Interface mutations in a minibinder against a YCII-related domain-containing protein

The target was a YCII-related domain-containing protein from Boletales, possibly a single domain of it: MSANSELSKFVVWAPDCTDEGALARRLAVRSSHLENANMLSKQGIVRTAGGVLTPDSADAAPSHRKFFGSCLIFEADSLEAVRQHVEEDVYYKTGVWDKEKLLILPILIATGLPPVVPS

The starting design was an 81-residue minibinder: GVSRADLRRFLRKLAREGNTSEEDFELLHEAMYETLQRKKITNEDFERILAELEKTGAESPAEKFTAFQKIVEKVIAEKNQ

Computed backbone of the complex, before any changes:
Amino acid sequence: MSANSELSKFVVWAPDCTDEGALARRLAVRSSHLENANMLSKQGIVRTAGGVLTPDSADAAPSHRKFFGSCLIFEADSLEAVRQHVEEDVYYKTGVWDKEKLLILPILIATGLPPVVPS
Amino acid sequence: GVSRADLRRFLRKLAREGNTSEEDFELLHEAMYETLQRKKITNEDFERILAELEKTGAESPAEKFTAFQKIVEKVIAEKNQ
Repeated sequence: MSANSELSKFVVWAPDCTDEGALARRLAVRSSHLENANMLSKQGIVRTAGGVLTPDSADAAPSHRKFFGSCLIFEADSLEAVRQHVEEDVYYKTGVWDKEKLLILPILIATGLPPVVPS
Repeated sequence: GVSRADLRRFLRKLAREGNTSEEDFELLHEAMYETLQRKKITNEDFERILAELEKTGAESPAEKFTAFQKIVEKVIAEKNQ
């Protein structure tokens, strides 16, 4: 049925905008973004998430790391439910994420996911 | 140009309501300072930016920062013309 756990998981690939001000926007609202992501994580909706870095950031000191975007794994009843969560995220609303490059795709998880962290 | 202290004071007001971590705040401050200096934003420009921000009526920290940044971009674009 539509609640099949393999079909109920979605990846959100959310590159940041690339204009000069994009990093500042991300930093200015990041605590609000993380608060929302943590709330959804406790509800079992966001299963894992992280900030994606540019390749040259892999060996860089923390102060020199550059964000490429975000990547999230959602568990939800439908792609439309995930889209609603994405569109309500402060990163979407304030233009941290590039809306034209953002992808929401179903994903088959092959190796498991971290357990849901209770509140 | 805009002094580090004046920019920090302004950004601190915005960040306080947004619960921005000290680490994120320092990166934000440095990124904004470097941009404003590279783009030759004067104290007069900065005063204009603050005045225009006040006129927007933005209420939440996220709205205020978004408005601030749009106004900064507008001023930069005007100086490039």

The site centred on a helical stretch of the target from G21 to S31, flanked by E20, the loop from P62 to K66, and the helical residues V90 and T94. The binder faced it mainly with helices 2 and 4 and the loop after helix 1. All structures and effects described here were computed, and none was confirmed by experiment. Each variant was made from and compared with the current lead, initially the starting design, and its mutations were discarded unless stated otherwise.

The takeaway for L28R was that predicted binding deteriorated. In binder helix 2, L28 had packed against target A24, L27 and A28, whereas the arginine variant could not be placed reliably. A charged side chain probably suited this nonpolar patch poorly.

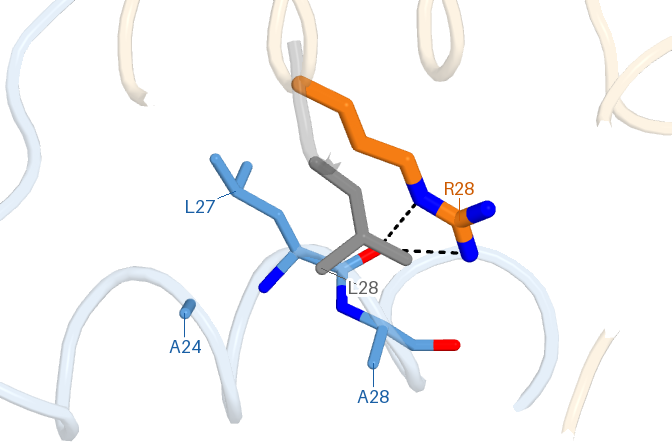
L28R beside target A24, L27 and A28, with the old side chain in gray, the new one in orange and target residues in blue. Throughout, dashed lines are the polar contacts of just the one model drawn; only those that persist from model to model count as bonds in the text.

As far as binding the target went, L27Y with T35K was predicted to be detrimental. In helix 2, binder L27 had rested against target S63, and binder T35 had grazed target E20. Although lysine might have paired with that glutamate, no dependable complex emerged, and the two effects could not be separated.

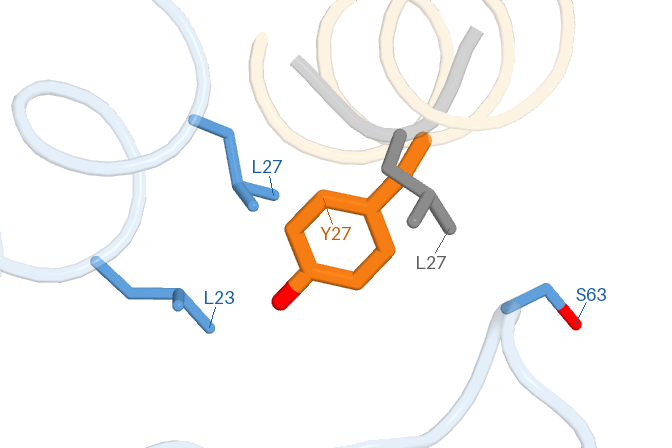
Binder L27Y with target L23, L27 and S63.

A62V with E73K, both in helix 4, was expected to weaken binding. Binder A62 had lightly touched target V29, V90 and T94, while binder E73 lay near the like-charged target D19. The variant's placement was uncertain, so it was unclear whether the branched valine crowded its neighbours or played any part in the loss.

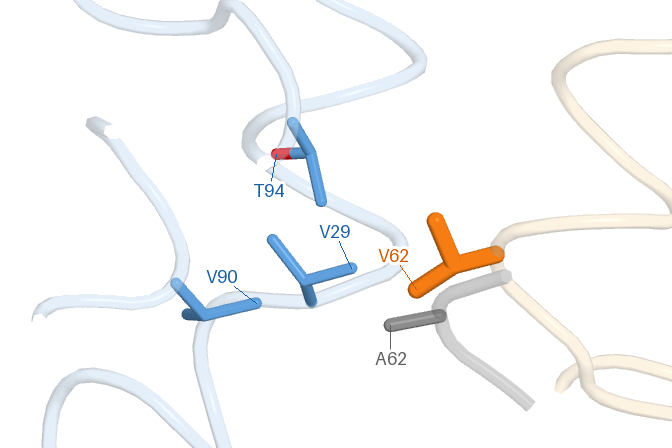
A62V with target V29, V90 and T94.

For N19Y, modelled binding was worse than that of the current lead. Binder N19, in the loop after helix 1, had made a backbone hydrogen bond to target S31, and the tyrosine variant found no well-defined position. Asparagine adopts backbone conformations that most residues disfavor, so replacing it may have altered the loop.

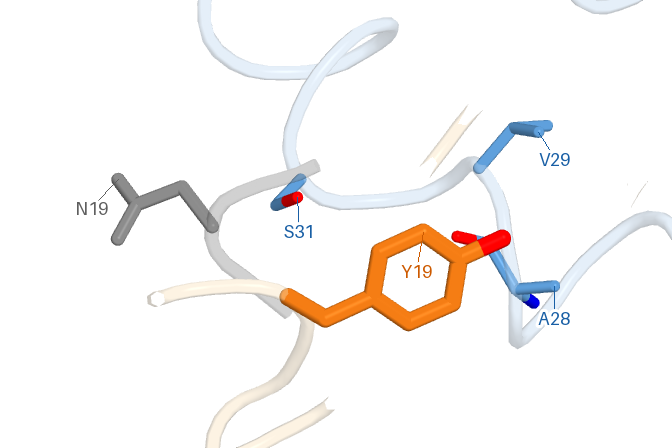
N19Y with target A28, V29 and S31.

With R38N and E73H together, the direction of predicted binding was downward. Binder R38 in helix 2 had formed a salt bridge with target E20, which a short, neutral asparagine could not reproduce. Histidine removed the negative charge near target D19, yet the complex was poorly defined. Loss of the bridge was a plausible cause, although neither mutation was tested alone.

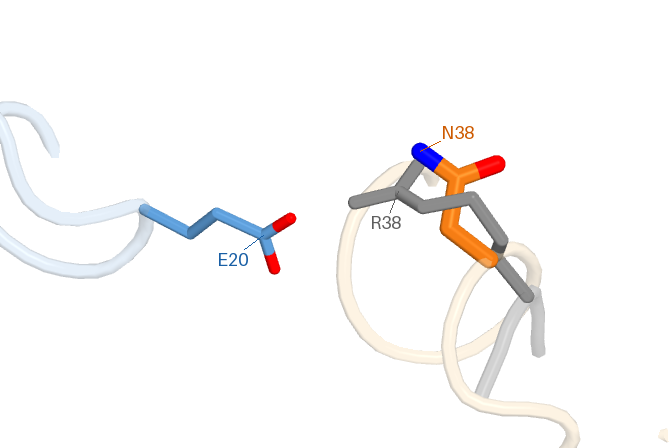
R38N with target E20.

The modelled grip of the D24L variant on the target loosened. Binder D24 in helix 2 had lain against target L27 and formed a salt bridge with target R30. With leucine there was no convincing arrangement, suggesting that added nonpolar surface could not replace the charge pair.

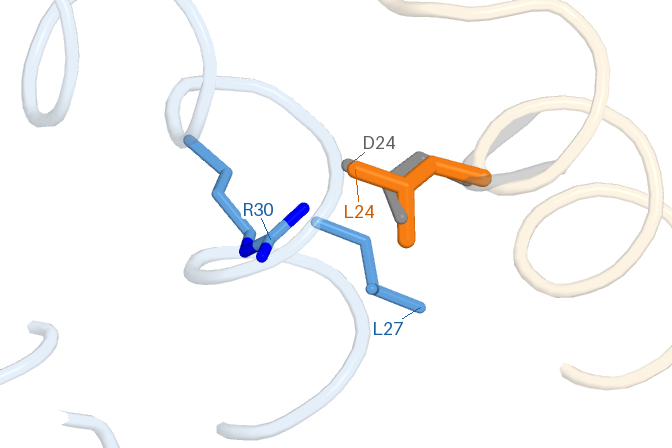
D24L, laid onto the earlier design's pose, with target L27 and R30.

For E73K alone, the conclusion was that computed binding deteriorated. Reversing this helix 4 charge might have turned repulsion from target D19 into attraction, but the binder could no longer be positioned with confidence. The contacts did not explain the result. It did show that the earlier loss with A62V and E73K need not have come from the valine.

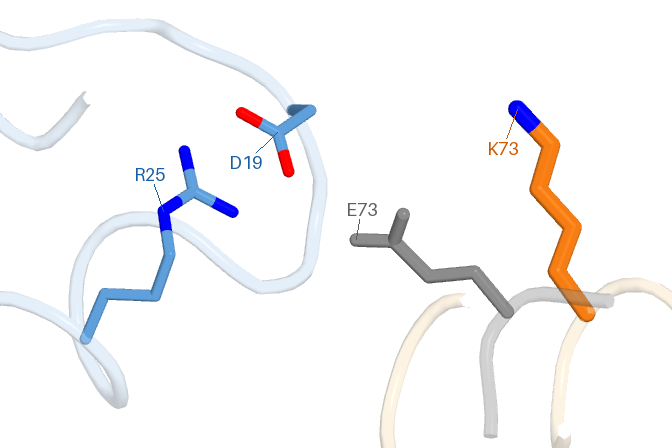
E73K with target D19 and R25.

In terms of predicted binding, K39A with A62N was detrimental. Binder K39 in helix 2 had only brushed target E20, as binder A62 had target V29, V90 and T94. The variant had no reliable binding mode. Either removing a positive charge near the glutamate or placing a polar amide beside the valines could have been responsible.

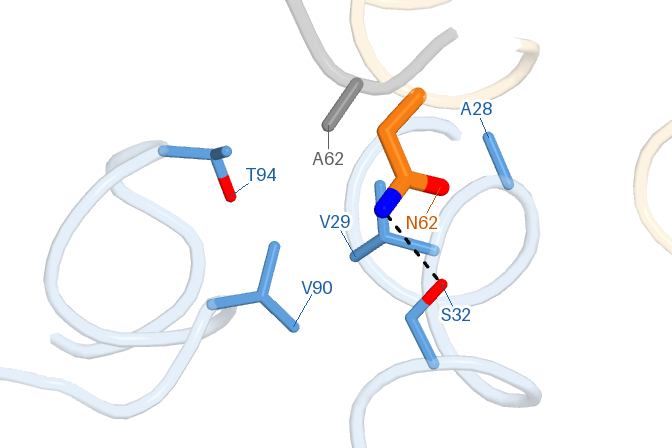
A62N with target A28, V29, S32, V90 and T94.

The expectation for N19E was weaker binding. The binder loop had been hydrogen bonded through the backbone to target S31, but with glutamate the complex became uncertain. That both an acidic and an aromatic replacement fared worse hinted at a role for asparagine itself.

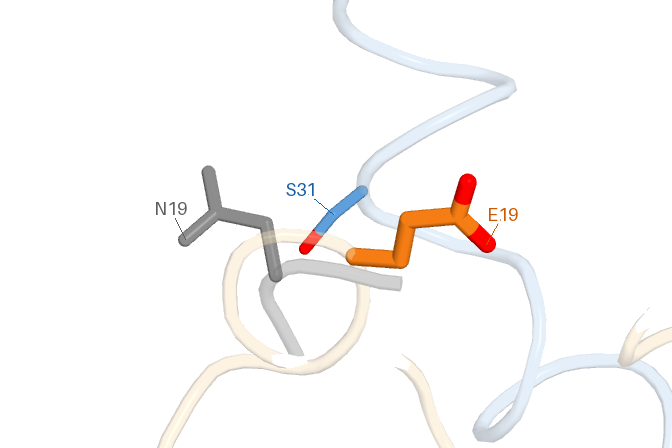
N19E with target S31.

For L27R with A31E, computed binding was better than that of the current lead. In helix 2, binder L27 had packed only against target S63. The arginine kept that contact, added packing against target L27 and hydrogen bonded to the backbone of target S63 and R65. Binder A31 had made no steady contact, whereas E31 lay against target L23. Elsewhere, binder M32 lost its packing against target A24. Arginine's long stem and hydrogen-bond donors appeared well suited to spanning the target's helix and loop, although the gain belonged to the pair. Both mutations were carried forward.

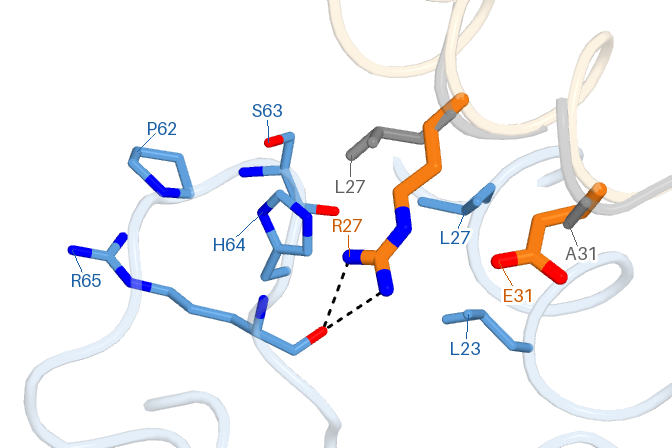
Binder L27R and A31E with target L23, L27, P62, S63, H64 and R65.

With R27N and Q69D, predicted binding moved steeply downward. Binder R27 had held the target loop, while binder Q69 in helix 4 had hydrogen bonded to the backbone of target G21 and both bonded to and packed against target R25. The variant could not be placed dependably. Both replacements were shorter and may have fallen short of these partners, but their shares of the loss were unknown.

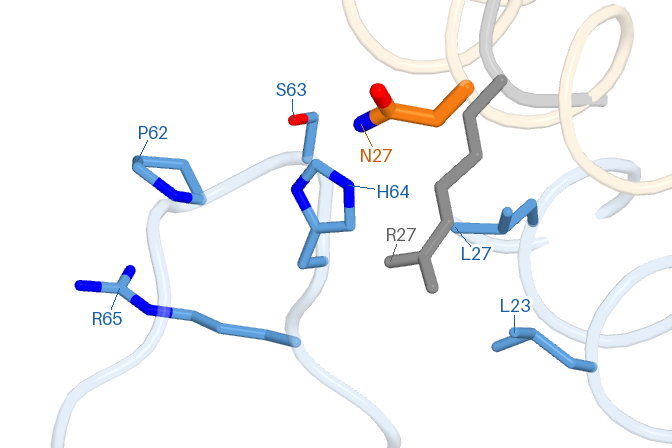
Binder R27N with target L23, L27 and P62 to R65.

The predicted grip of the T66V variant tightened. Binder T66 in helix 4 had scarcely reached target T94, whereas valine packed against it. The two side chains are similar in shape, so exchanging a hydroxyl for a methyl group probably improved nonpolar contact without demanding more room. T66V was retained in the current lead.

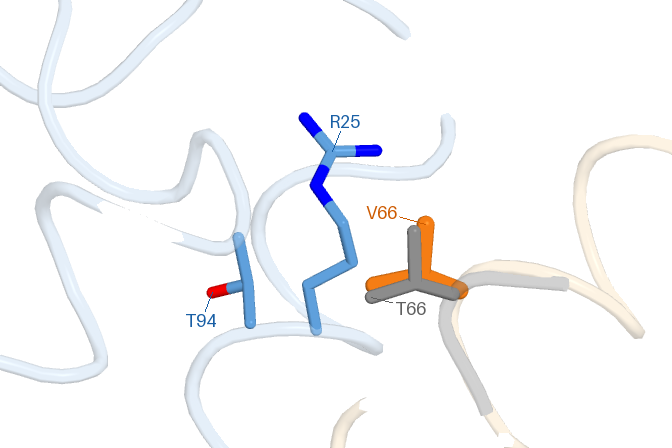
T66V with target R25 and T94.

The takeaway for D24H was that modelled binding deteriorated sharply. Binder D24 had still contacted target L27 and paired with target R30, and the histidine variant gave no trustworthy complex. Like leucine, histidine lacks a negative charge, which supported the inference that the salt bridge mattered.

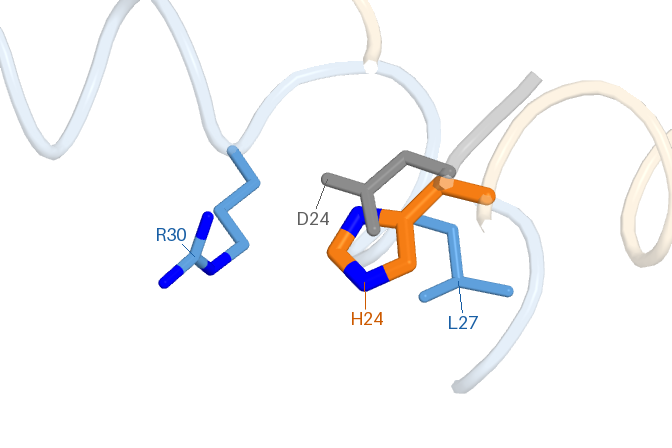
D24H with target L27 and R30.

As far as predicted binding went, M32E was beneficial. Methionine and glutamate at this helix 2 position each made only glancing contact with target A24, and binder E23 lost its packing against target P62, so the contacts did not account for the gain. A polar residue may simply have suited the edge of the interface. M32E was carried forward.

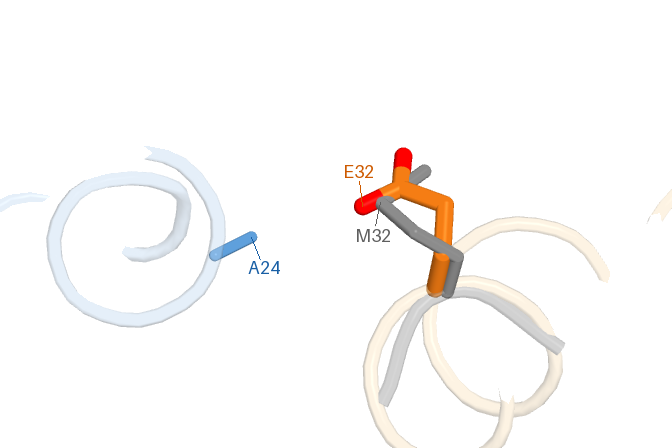
M32E with target A24.

Q69W was expected to weaken binding greatly. Binder Q69 had packed against and hydrogen bonded to target G21 and R25, whereas tryptophan lay against target G21 and A24 without those bonds. Elsewhere, binder T20 gained a hydrogen bond to the backbone of target A28 and binder E32 settled against target A24, but binder E73 approached the like-charged target D19 and binder A62 lost the packing it had by then made with target V29. The new contacts apparently could not make up for the glutamine amide, which both donates and accepts hydrogen bonds.

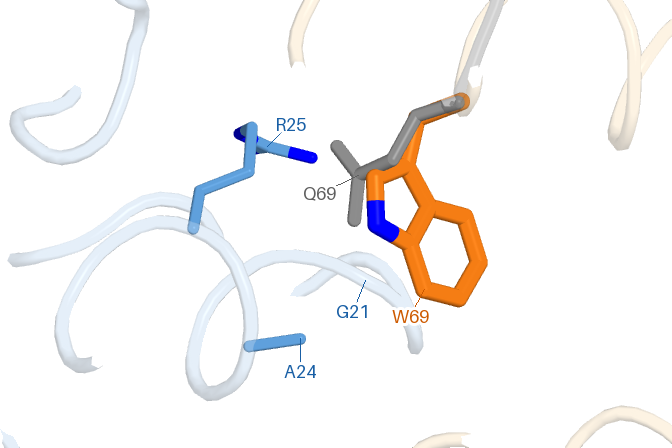
Q69W with target G21, A24 and R25.

For Q69V, predicted binding was far worse than that of the current lead. Valine packed against target A24 and R25 but lacked the hydrogen bonds to target G21 and R25, and the backbone bond to target S31 passed from binder N19 to G18. Losses with both a large and a small hydrophobic residue suggested that this position depended on polar bonding at glutamine's reach.

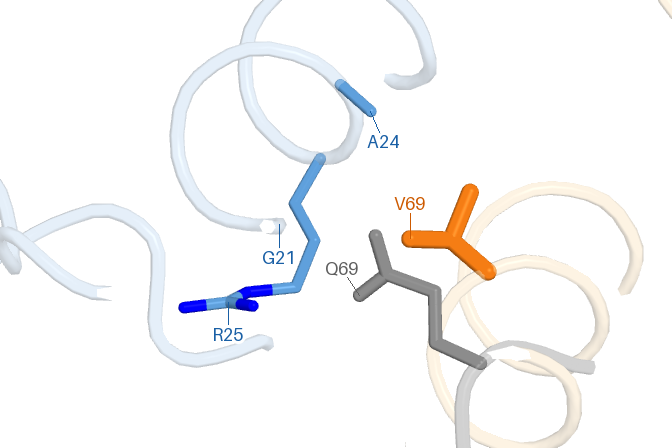
Q69V with target G21, A24 and R25.

With N19F, the direction of computed binding was strongly downward. The backbone hydrogen bond to target S31 disappeared, the phenylalanine only skimmed target A28, and the binder shifted. Binder T20 gained a hydrogen bond to the backbone of target L27, while binder A62 lost its packing against target V29. Together with the tyrosine and glutamate variants, this suggested that N19 shaped a loop that helped seat the whole binder.

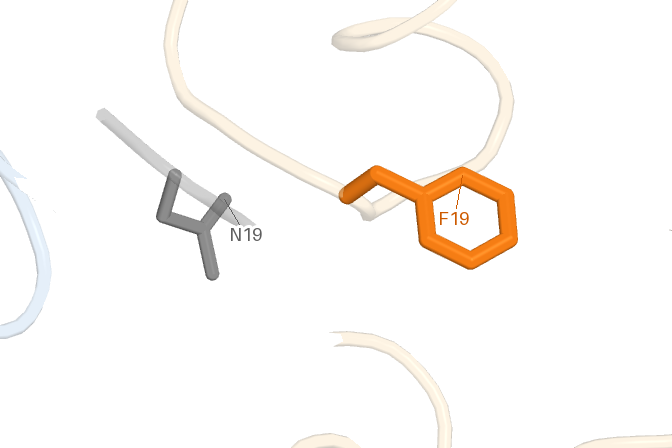
N19F, with the old binder laid onto the new pose and no target residue near enough to be drawn.

The modelled grip of the F65R variant loosened greatly. In helix 4, binder F65 had covered target A24, R25 and A28, and with arginine no credible placement remained. The ring probably suited the flat surface formed by the alanines and the stem of target R25, where a positive side chain would face both burial and repulsion.

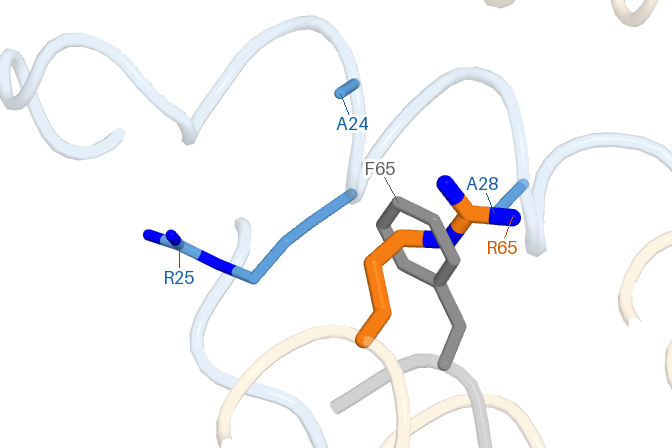
Binder F65R with target A24, R25 and A28.

The best design overall combined L27R, A31E, M32E and T66V. It had a confidently modelled interface and was predicted to bind far better than the starting design. Its sequence was: GVSRADLRRFLRKLAREGNTSEEDFERLHEEEYETLQRKKITNEDFERILAELEKTGAESPAEKFVAFQKIVEKVIAEKNQ

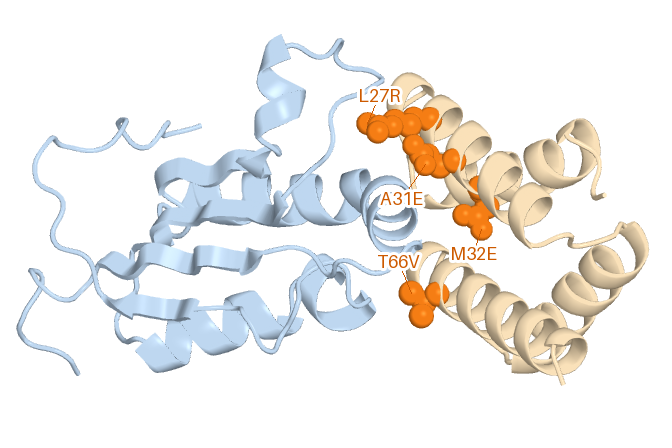
The final complex, with the target in pale blue, the binder in pale orange and the side chains that differ from the start as orange spheres.

Taken together, the predictions favored a nonpolar centre surrounded by specific polar contacts. At the centre, binder L28 and F65 covered the surface around target A24 and A28, supported by the small binder A62 on target V29 and binder V66 on target T94. Around it, they favored aspartate at binder position 24 for target R30, glutamine at 69 for target G21 and R25, and asparagine at 19 for the backbone bond to target S31. Binder R27, reaching the backbone of target S63 and R65, was favored jointly with binder E31 on target L23, and glutamate was preferred to methionine at binder position 32. Binder R38 and K39 both formed salt bridges with target E20 in the final model, although neither was varied alone.

The predictions disfavored arginine in place of the central hydrophobic residues, loss of the acid at binder position 24, aromatic or acidic residues at 19, and hydrophobic residues at 69. They also disfavored lysine at binder position 73, even though the nearby target D19 made that charge reversal look attractive.